# Fitting a Minibinder to a Bacterial Cupin

How does a small protein grip a surface that water already suits? This site on a bacterial cupin domain-containing protein mixed a few nonpolar side chains with many charges and stretches of exposed backbone. Burying polar groups costs energy unless they find new partners, so a binder had to match both shape and chemistry.

The target sequence: MKIKTLYLKNLKKYKKFLKRDVDAIRYSSGIVVLKKGESVGEHKTEGVEEIVVVLEGEATVVIEGKKYKRLKAPSVAYIPPNVVHNVVNNSSKILKYIYITTKV

The starting binder, 73 residues long: MYKYSEAQLEFAEELLKEYAKERGKPVELSEVMPAALHRLMSIVAAEIAAGRDPKKVKKEFLEAVDNYLKSNQ

Backbone model:
């Protein structure tokens, strides 16, 4: 495994950063960019736990189909394993956030 | 009302190209009924939002399309 860096200043769309078992032992990570009204898509933390780091804009984290929290940048959220959730941009600004998942 | 992100749509289109190549049956996202589309997009989201193994994501996506076609035609 090598030291890997990514500068986010000019990133305009989704970019995978760390692939588990390739770039890192336990982590997967990427950068999500959502325009107004977009979502990353409903999914489950299956076999992983997740950190969401909001870098720009405001994220709405939706848990089990219900709105849970609005997270203005800069902020961080923890999502435990086996939770169905979505991350949505309900604001007028572009949303940029990092996800980091680790095997459990 | 949430929109699917550009990343979700692009990735789903790529997987449908893989489906057509491997199964010989083209499928358009616009033709998929809403409940099935939601499921396909949730499978895509596991990779782009949580970094699930691309091989597992592809397998599940193609199987979900197979199951959709059996159930609806």
């Amino acid at each position: 495994m090598k030291i890997k860096t990514l500068y986010l200043k000019n990133l305009k769309k989704y970019k995978k950063f760390l692939k588990r078992d390739v770039d890192a032992i336990r982590y997967s990570s990427g950068i999500v960019v959502l325009k107004k009204g977009e979502s990353v898509g409903e999914h489950k933390t299956e076999g992983v736990e997740e950190i969401v780091v909001v870098l720009e804009g405001e994220a709405t984290v939706v848990i089990e189909g219900k709105k849970y929290k609005r997270l203005k940048a800069p902020s961080v959220a923890y999502i435990p394993p086996n939770v169905v959730h979505n991350v949505v941009n309900n604001s007028s600004k572009i949303l940029k956030y990092i996800y980091i998942t680790t095997k459990v | 009302m949430y929109k699917y992100s550009e990343a979700q749509l692009e990735f789903a289109e790529e997987l449908l190209k893989e489906y057509a190549k491997e199964r010989g049956k083209p499928v358009e996202l616009s033709e998929v009924m809403p409940a099935a589309l939601h499921r396909l997009m949730s499978i895509v989201a596991a990779e782009i939002a949580a970094g699930r193994d691309p091989k597992k994501v592809k397998k599940e996506f193609l199987e979900a399309v197979d199951n959709y076609l059996k159930s609806n035609q």

Every structure and binding effect here, however plausible, was predicted rather than measured. All mutations were in the binder, and each variant was compared with the reference, the best design up to that point.

## 1. Positions 42 and 49

We begin in the second helix, with S to N at position 42 and A to G at position 49. The variant ranked better. N42 rested against target E42, replacing serine's hydrogen bond to that backbone. G49 only grazed target V40 and H43, where alanine had packed, while binder I48 gained contact with V40. Losing the methyl may have let the helix settle differently. Both mutations were kept.

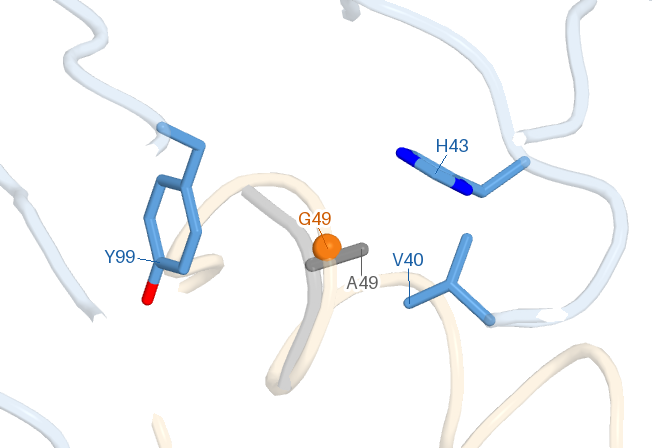
A to G at position 49 near V40, H43 and Y99, with the old side chain gray, the new one orange and target residues blue. Each close-up shows one of several predicted models, with close polar atoms joined by dashes; the discussion ignores those that don't recur across predictions.

## 2. Positions 5, 47 and 50

S to A at position 5, E to A at position 47 and A to M at position 50 were predicted to weaken binding greatly. M50 reached target H43, K44 and V48, but A47 gave up the salt bridge to target K16, and binder I48 lost target V40. Near the N-terminus, A5 traded contact with target E38 for a backbone hydrogen bond to S39. The new contacts apparently could not cover the losses.

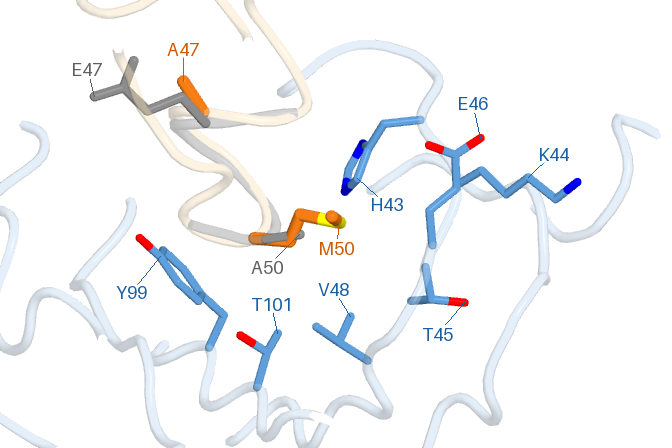
A to M at position 50 and E to A at position 47, with target H43, K44, V48 and Y99.

## 3. Positions 48 and 51

With I to P at position 48 and G to N at position 51, the design ranked far lower. No reliable bound arrangement emerged. I48 had lain against target Y14 and V40, and G51 had hydrogen-bonded through its backbone to target S28. Proline disrupts helices and glycine permits unusual turns, so either replacement could have distorted this segment.

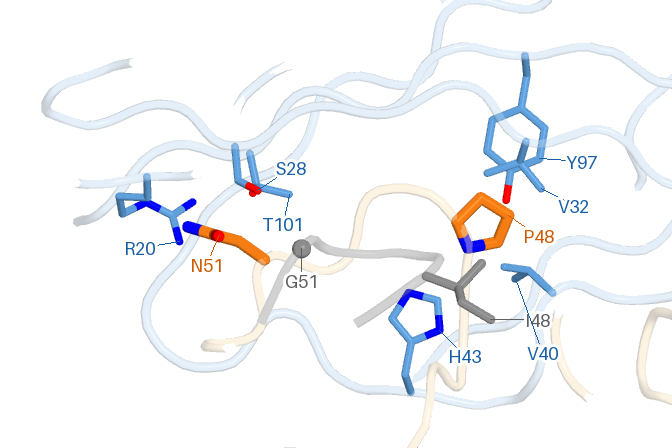
I to P at position 48 and G to N at position 51, laid onto the earlier pose near target S28, V40 and H43.

## 4. Positions 36 and 50

Next came A to G at position 36 and A to T at position 50, and the predicted effect was strongly negative. T50 kept the backbone hydrogen bond to target T101 and added packing against it and H43. Position 36 had no lasting target contact either way. The contacts did not explain the drop, though glycine may have loosened the second helix.

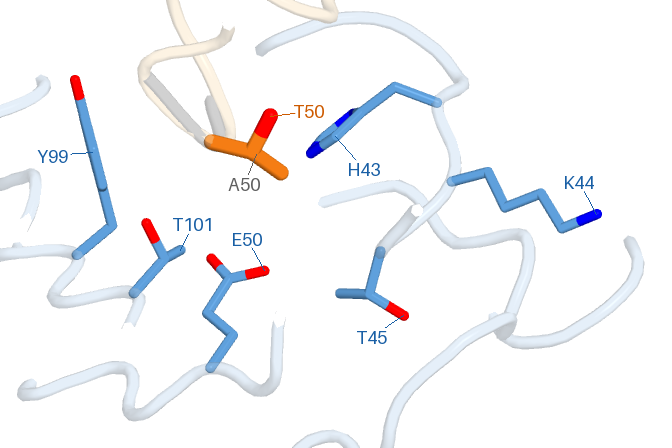
A to T at position 50, beside target H43 and T101.

## 5. Positions 4, 6 and 10

Y to R at position 4, E to L at position 6 and E to R at position 10 proved far inferior by the score. The binder's placement became uncertain. The original residues had only brushed the target, but the mutations made this region much more positive, perhaps unfavorably so near target K13 and K35.

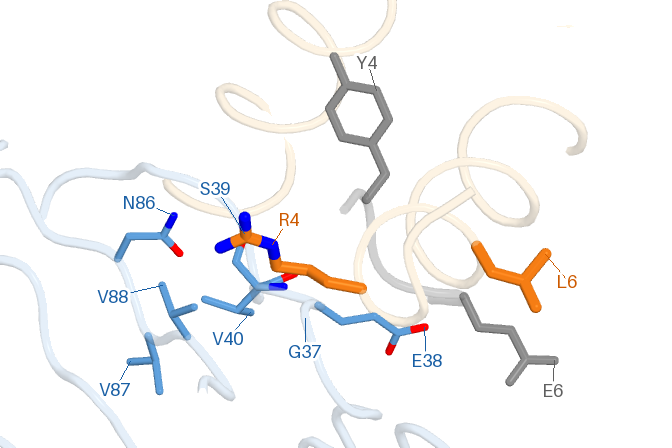
Y to R at position 4 and E to L at position 6, laid onto the earlier pose near target G37, E38 and S39.

## 6. Positions 11, 26 and 50

F to M at position 11, P to S at position 26 and A to T at position 50 ranked higher. T50 again nestled against target H43 and T101, and binder E47 gained packing against target K16. M11 largely withdrew from target Y14, binder Q8 lost its packing against target V40, and position 26 stayed off the interface. Threonine's success in this company cast suspicion on the glycine in variant 4. All three mutations were carried forward.

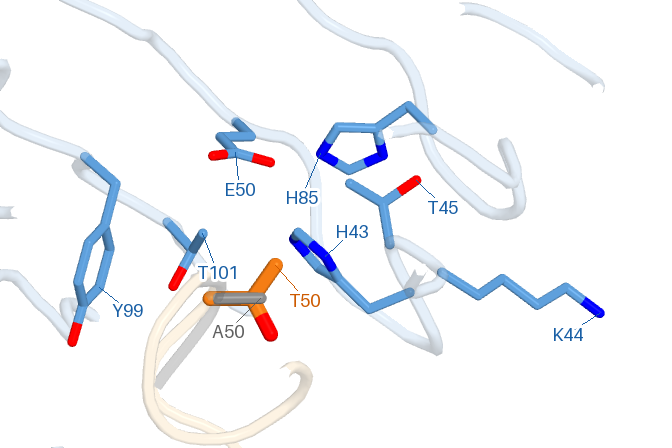
A to T at position 50, among target H43, T45 and T101.

## 7. Positions 2, 6 and 10

What about Y to L at position 2, E to A at position 6 and E to F at position 10? The variant ranked much worse. Leucine retained tyrosine's contact with target V88 but lost S39, and F10 forfeited a salt bridge to target K13 without finding another partner. Position 6 remained peripheral. Both losses plausibly contributed.

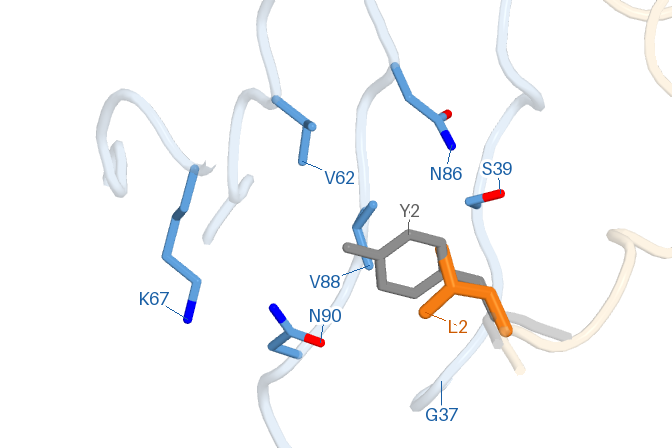
Y to L at position 2, near target S39 and V88.

## 8. Positions 45, 46 and 48

A to R at position 45, A to L at position 46 and I to T at position 48 had a large negative predicted effect. The complex could not be modelled with confidence. A45 had sat against target G41, and A46 just beside H43, so larger residues may not have fitted. Threonine also offered less nonpolar surface to target Y14 and V40.

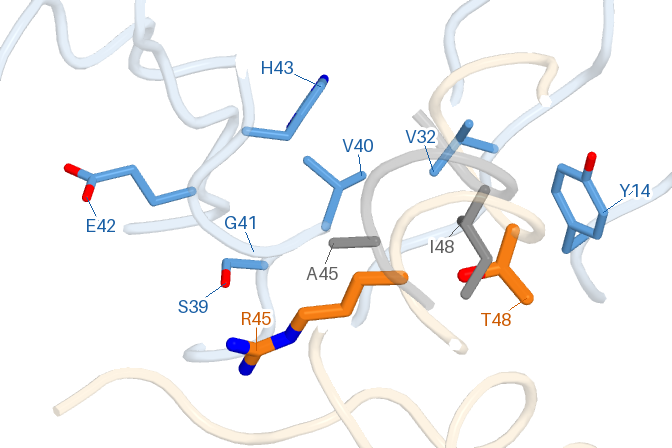
A to R at position 45 and I to T at position 48, with target Y14, V40, G41 and H43.

## 9. Positions 8, 38 and 70

Q to T at position 8, H to K at position 38 and K to A at position 70 were predicted to strengthen binding. K38 formed a salt bridge with target E42, where the reference's histidine had made no stable contact. T8 preserved a hydrogen bond to the target V40 backbone, and position 70 stayed off the interface.

Binder Y4, S5 and A45 gained contacts with target G41, S39 and V40, respectively, although binder E10 lost its bridge to K13 and T50 lost H43. The new charge pair was an appealing explanation, but was not isolated. This became the reference.

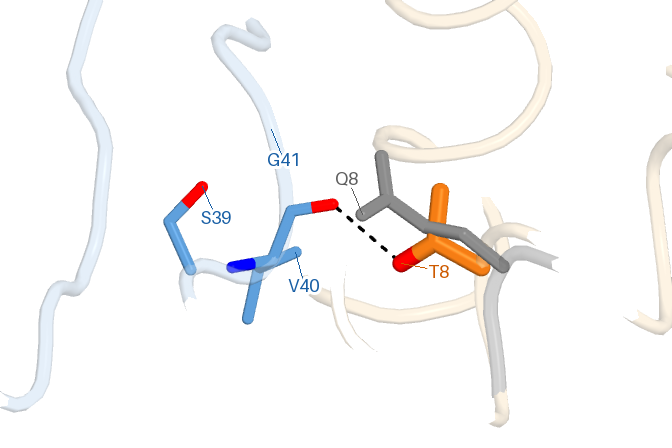
Q to T at position 8, beside target S39, V40 and G41.

## 10. Positions 3 and 52

K to I at position 3 with R to F at position 52 ranked lower. I3 kept the backbone hydrogen bonds to target G37 and S39 but lost lysine's packing against G37 and E38. F52 met target E46 and made a backbone hydrogen bond to R20. That seemingly fell short, as binder E47 and P54 also lost packing against target K16 and K19.

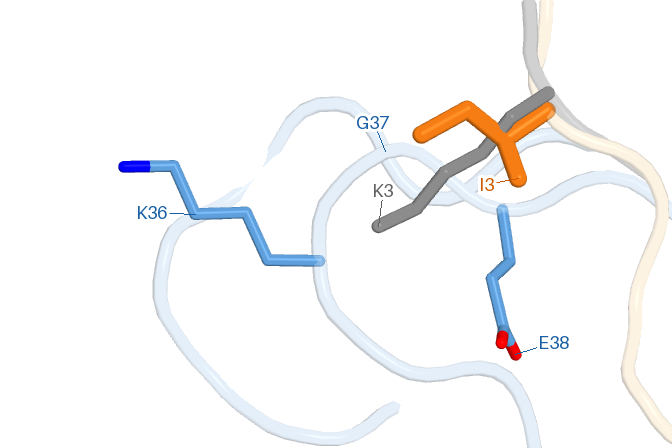
K to I at position 3, near target K36, G37 and E38.

## 11. Positions 6, 47 and 52

E to W at position 6, E to A at position 47 and R to L at position 52 ranked far worse. A47 lost both packing and charge pairing with target K16. W6 and L52 merely skimmed target E38 and K16, so their nonpolar bulk probably offered little compensation.

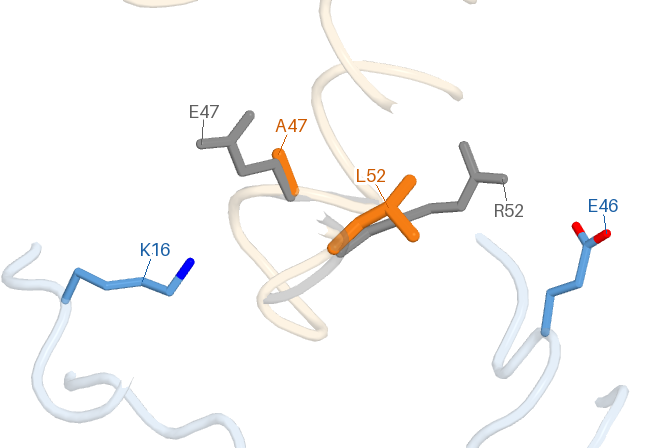
E to A at position 47 and R to L at position 52, with target K16 and E46.

## 12. Positions 3 and 38

For K to Q at position 3 and K to L at position 38, the predicted effect was sharply negative. Q3 retained its backbone bonds but lost packing against target G37 and E38, while L38 abandoned the salt bridge to target E42. Binder N42, E47 and P54 lost packing too. Both lysines had lain beside target glutamates, suggesting that their charge mattered.

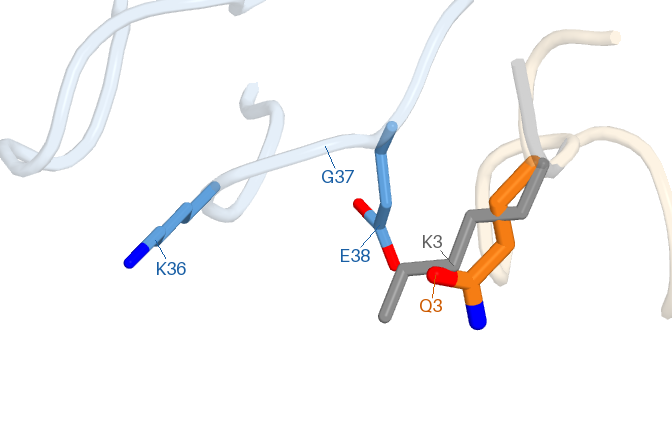
K to Q at position 3, near target K36, G37 and E38.

## 13. Positions 4 and 46

Y to F at position 4 and A to Q at position 46 were inferior by the score. F4 still leaned on target G41, and Q46 added contact with target H43 and a hydrogen bond to the K44 backbone. The contacts left this decline unexplained.

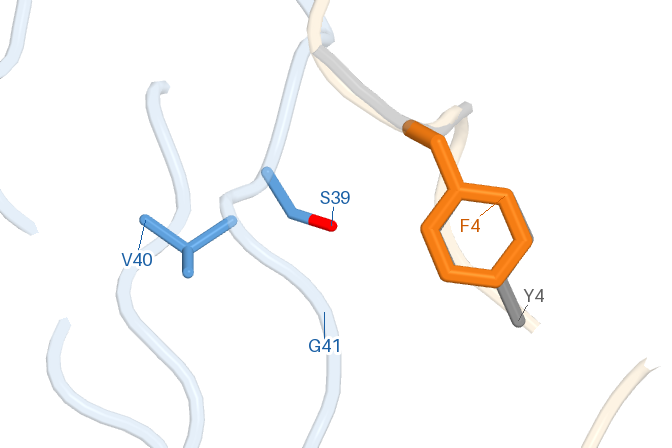
Y to F at position 4, beside target S39, V40 and G41.

## 14. Positions 45 and 47

A to P at position 45 and E to I at position 47 ranked much lower. No dependable docking was found. A45 had fitted against target V40, G41 and H43, and proline probably distorted the helix there. Isoleucine also could not pair with the charge of target K16.

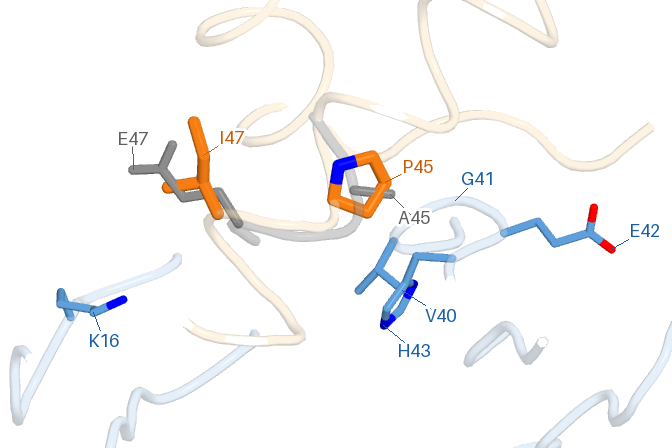
A to P at position 45 and E to I at position 47, with target K16, V40, G41 and H43.

## 15. Positions 42, 47 and 50

N to T at position 42, E to A at position 47 and T to I at position 50 left the ranking essentially unchanged. T42 loosened contact with target E42, and A47 again lost target K16. However, I50 packed against target H43, T45 and T101, and binder R52 gained a salt bridge to target E46. These gains may have balanced the losses, so E47 was not indispensable. The reference stayed.

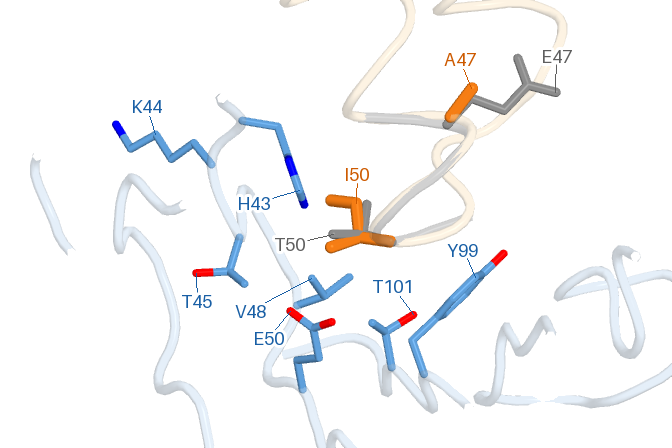
T to I at position 50 and E to A at position 47, with target H43, T45, Y99 and T101.

## 16. Positions 2 and 48

Y to I at position 2 and I to D at position 48 were predicted to weaken binding substantially. I2 lost target V88 and scarcely reached S39. D48 hydrogen-bonded to target Y14 and Y99 but lost V40, and binder S5, A45 and E47 also shed contacts. Placing a charge against this largely nonpolar patch was probably costly, as was binder E6 approaching the like-charged target E38.

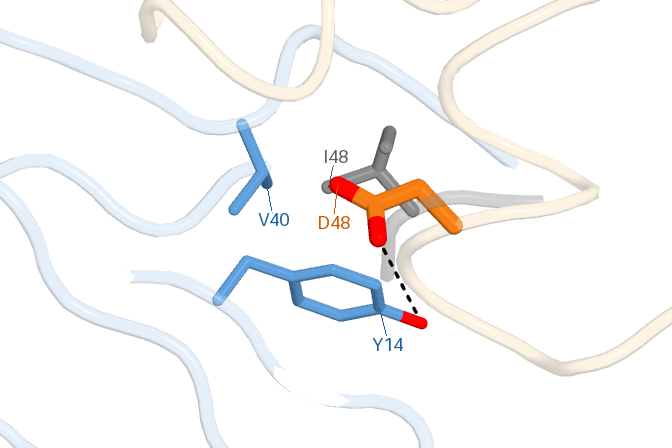
I to D at position 48, with target Y14 and V40.

## What this target wanted

Variant 9 was the best overall, ranking far above the start with a confidently predicted interface.

Its sequence: MYKYSEATLEMAEELLKEYAKERGKSVELSEVMPAALKRLMNIVAAEIGTGRDPKKVKKEFLEAVDNYLASNQ

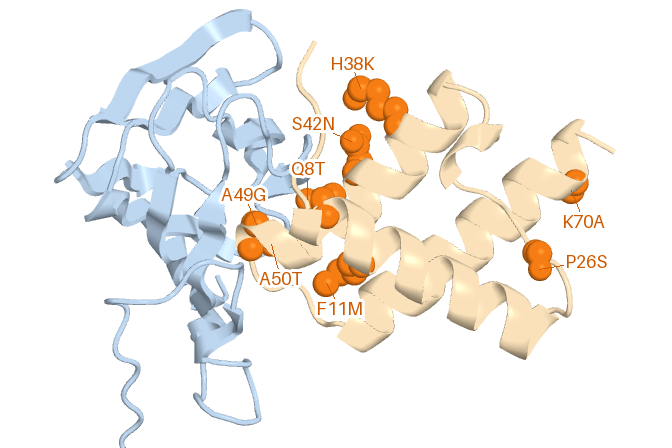
The final complex, with the target pale blue, the binder pale orange and side chains that differ from the start as orange spheres.

Because mutations came in groups, individual preferences remained inferences. The predictions favored an N-terminal segment hydrogen-bonded through the backbones of K3 and S5 to target G37 and S39, with tyrosine at position 2 covering target S39 and V88. Binder T8 added a bond to the target V40 backbone.

In the second helix, they favored small residues at positions 45 and 49, nonpolar isoleucine at 48 against target Y14 and V40, and threonine, or possibly isoleucine, at 50 against target T101. They also favored complementary charges: binder K38 with target E42, and binder E47 with target K16.

The predictions argued against proline in that helix, bulk at positions 45 and 46, polar replacements at 48, and giving up a salt bridge without compensating contacts.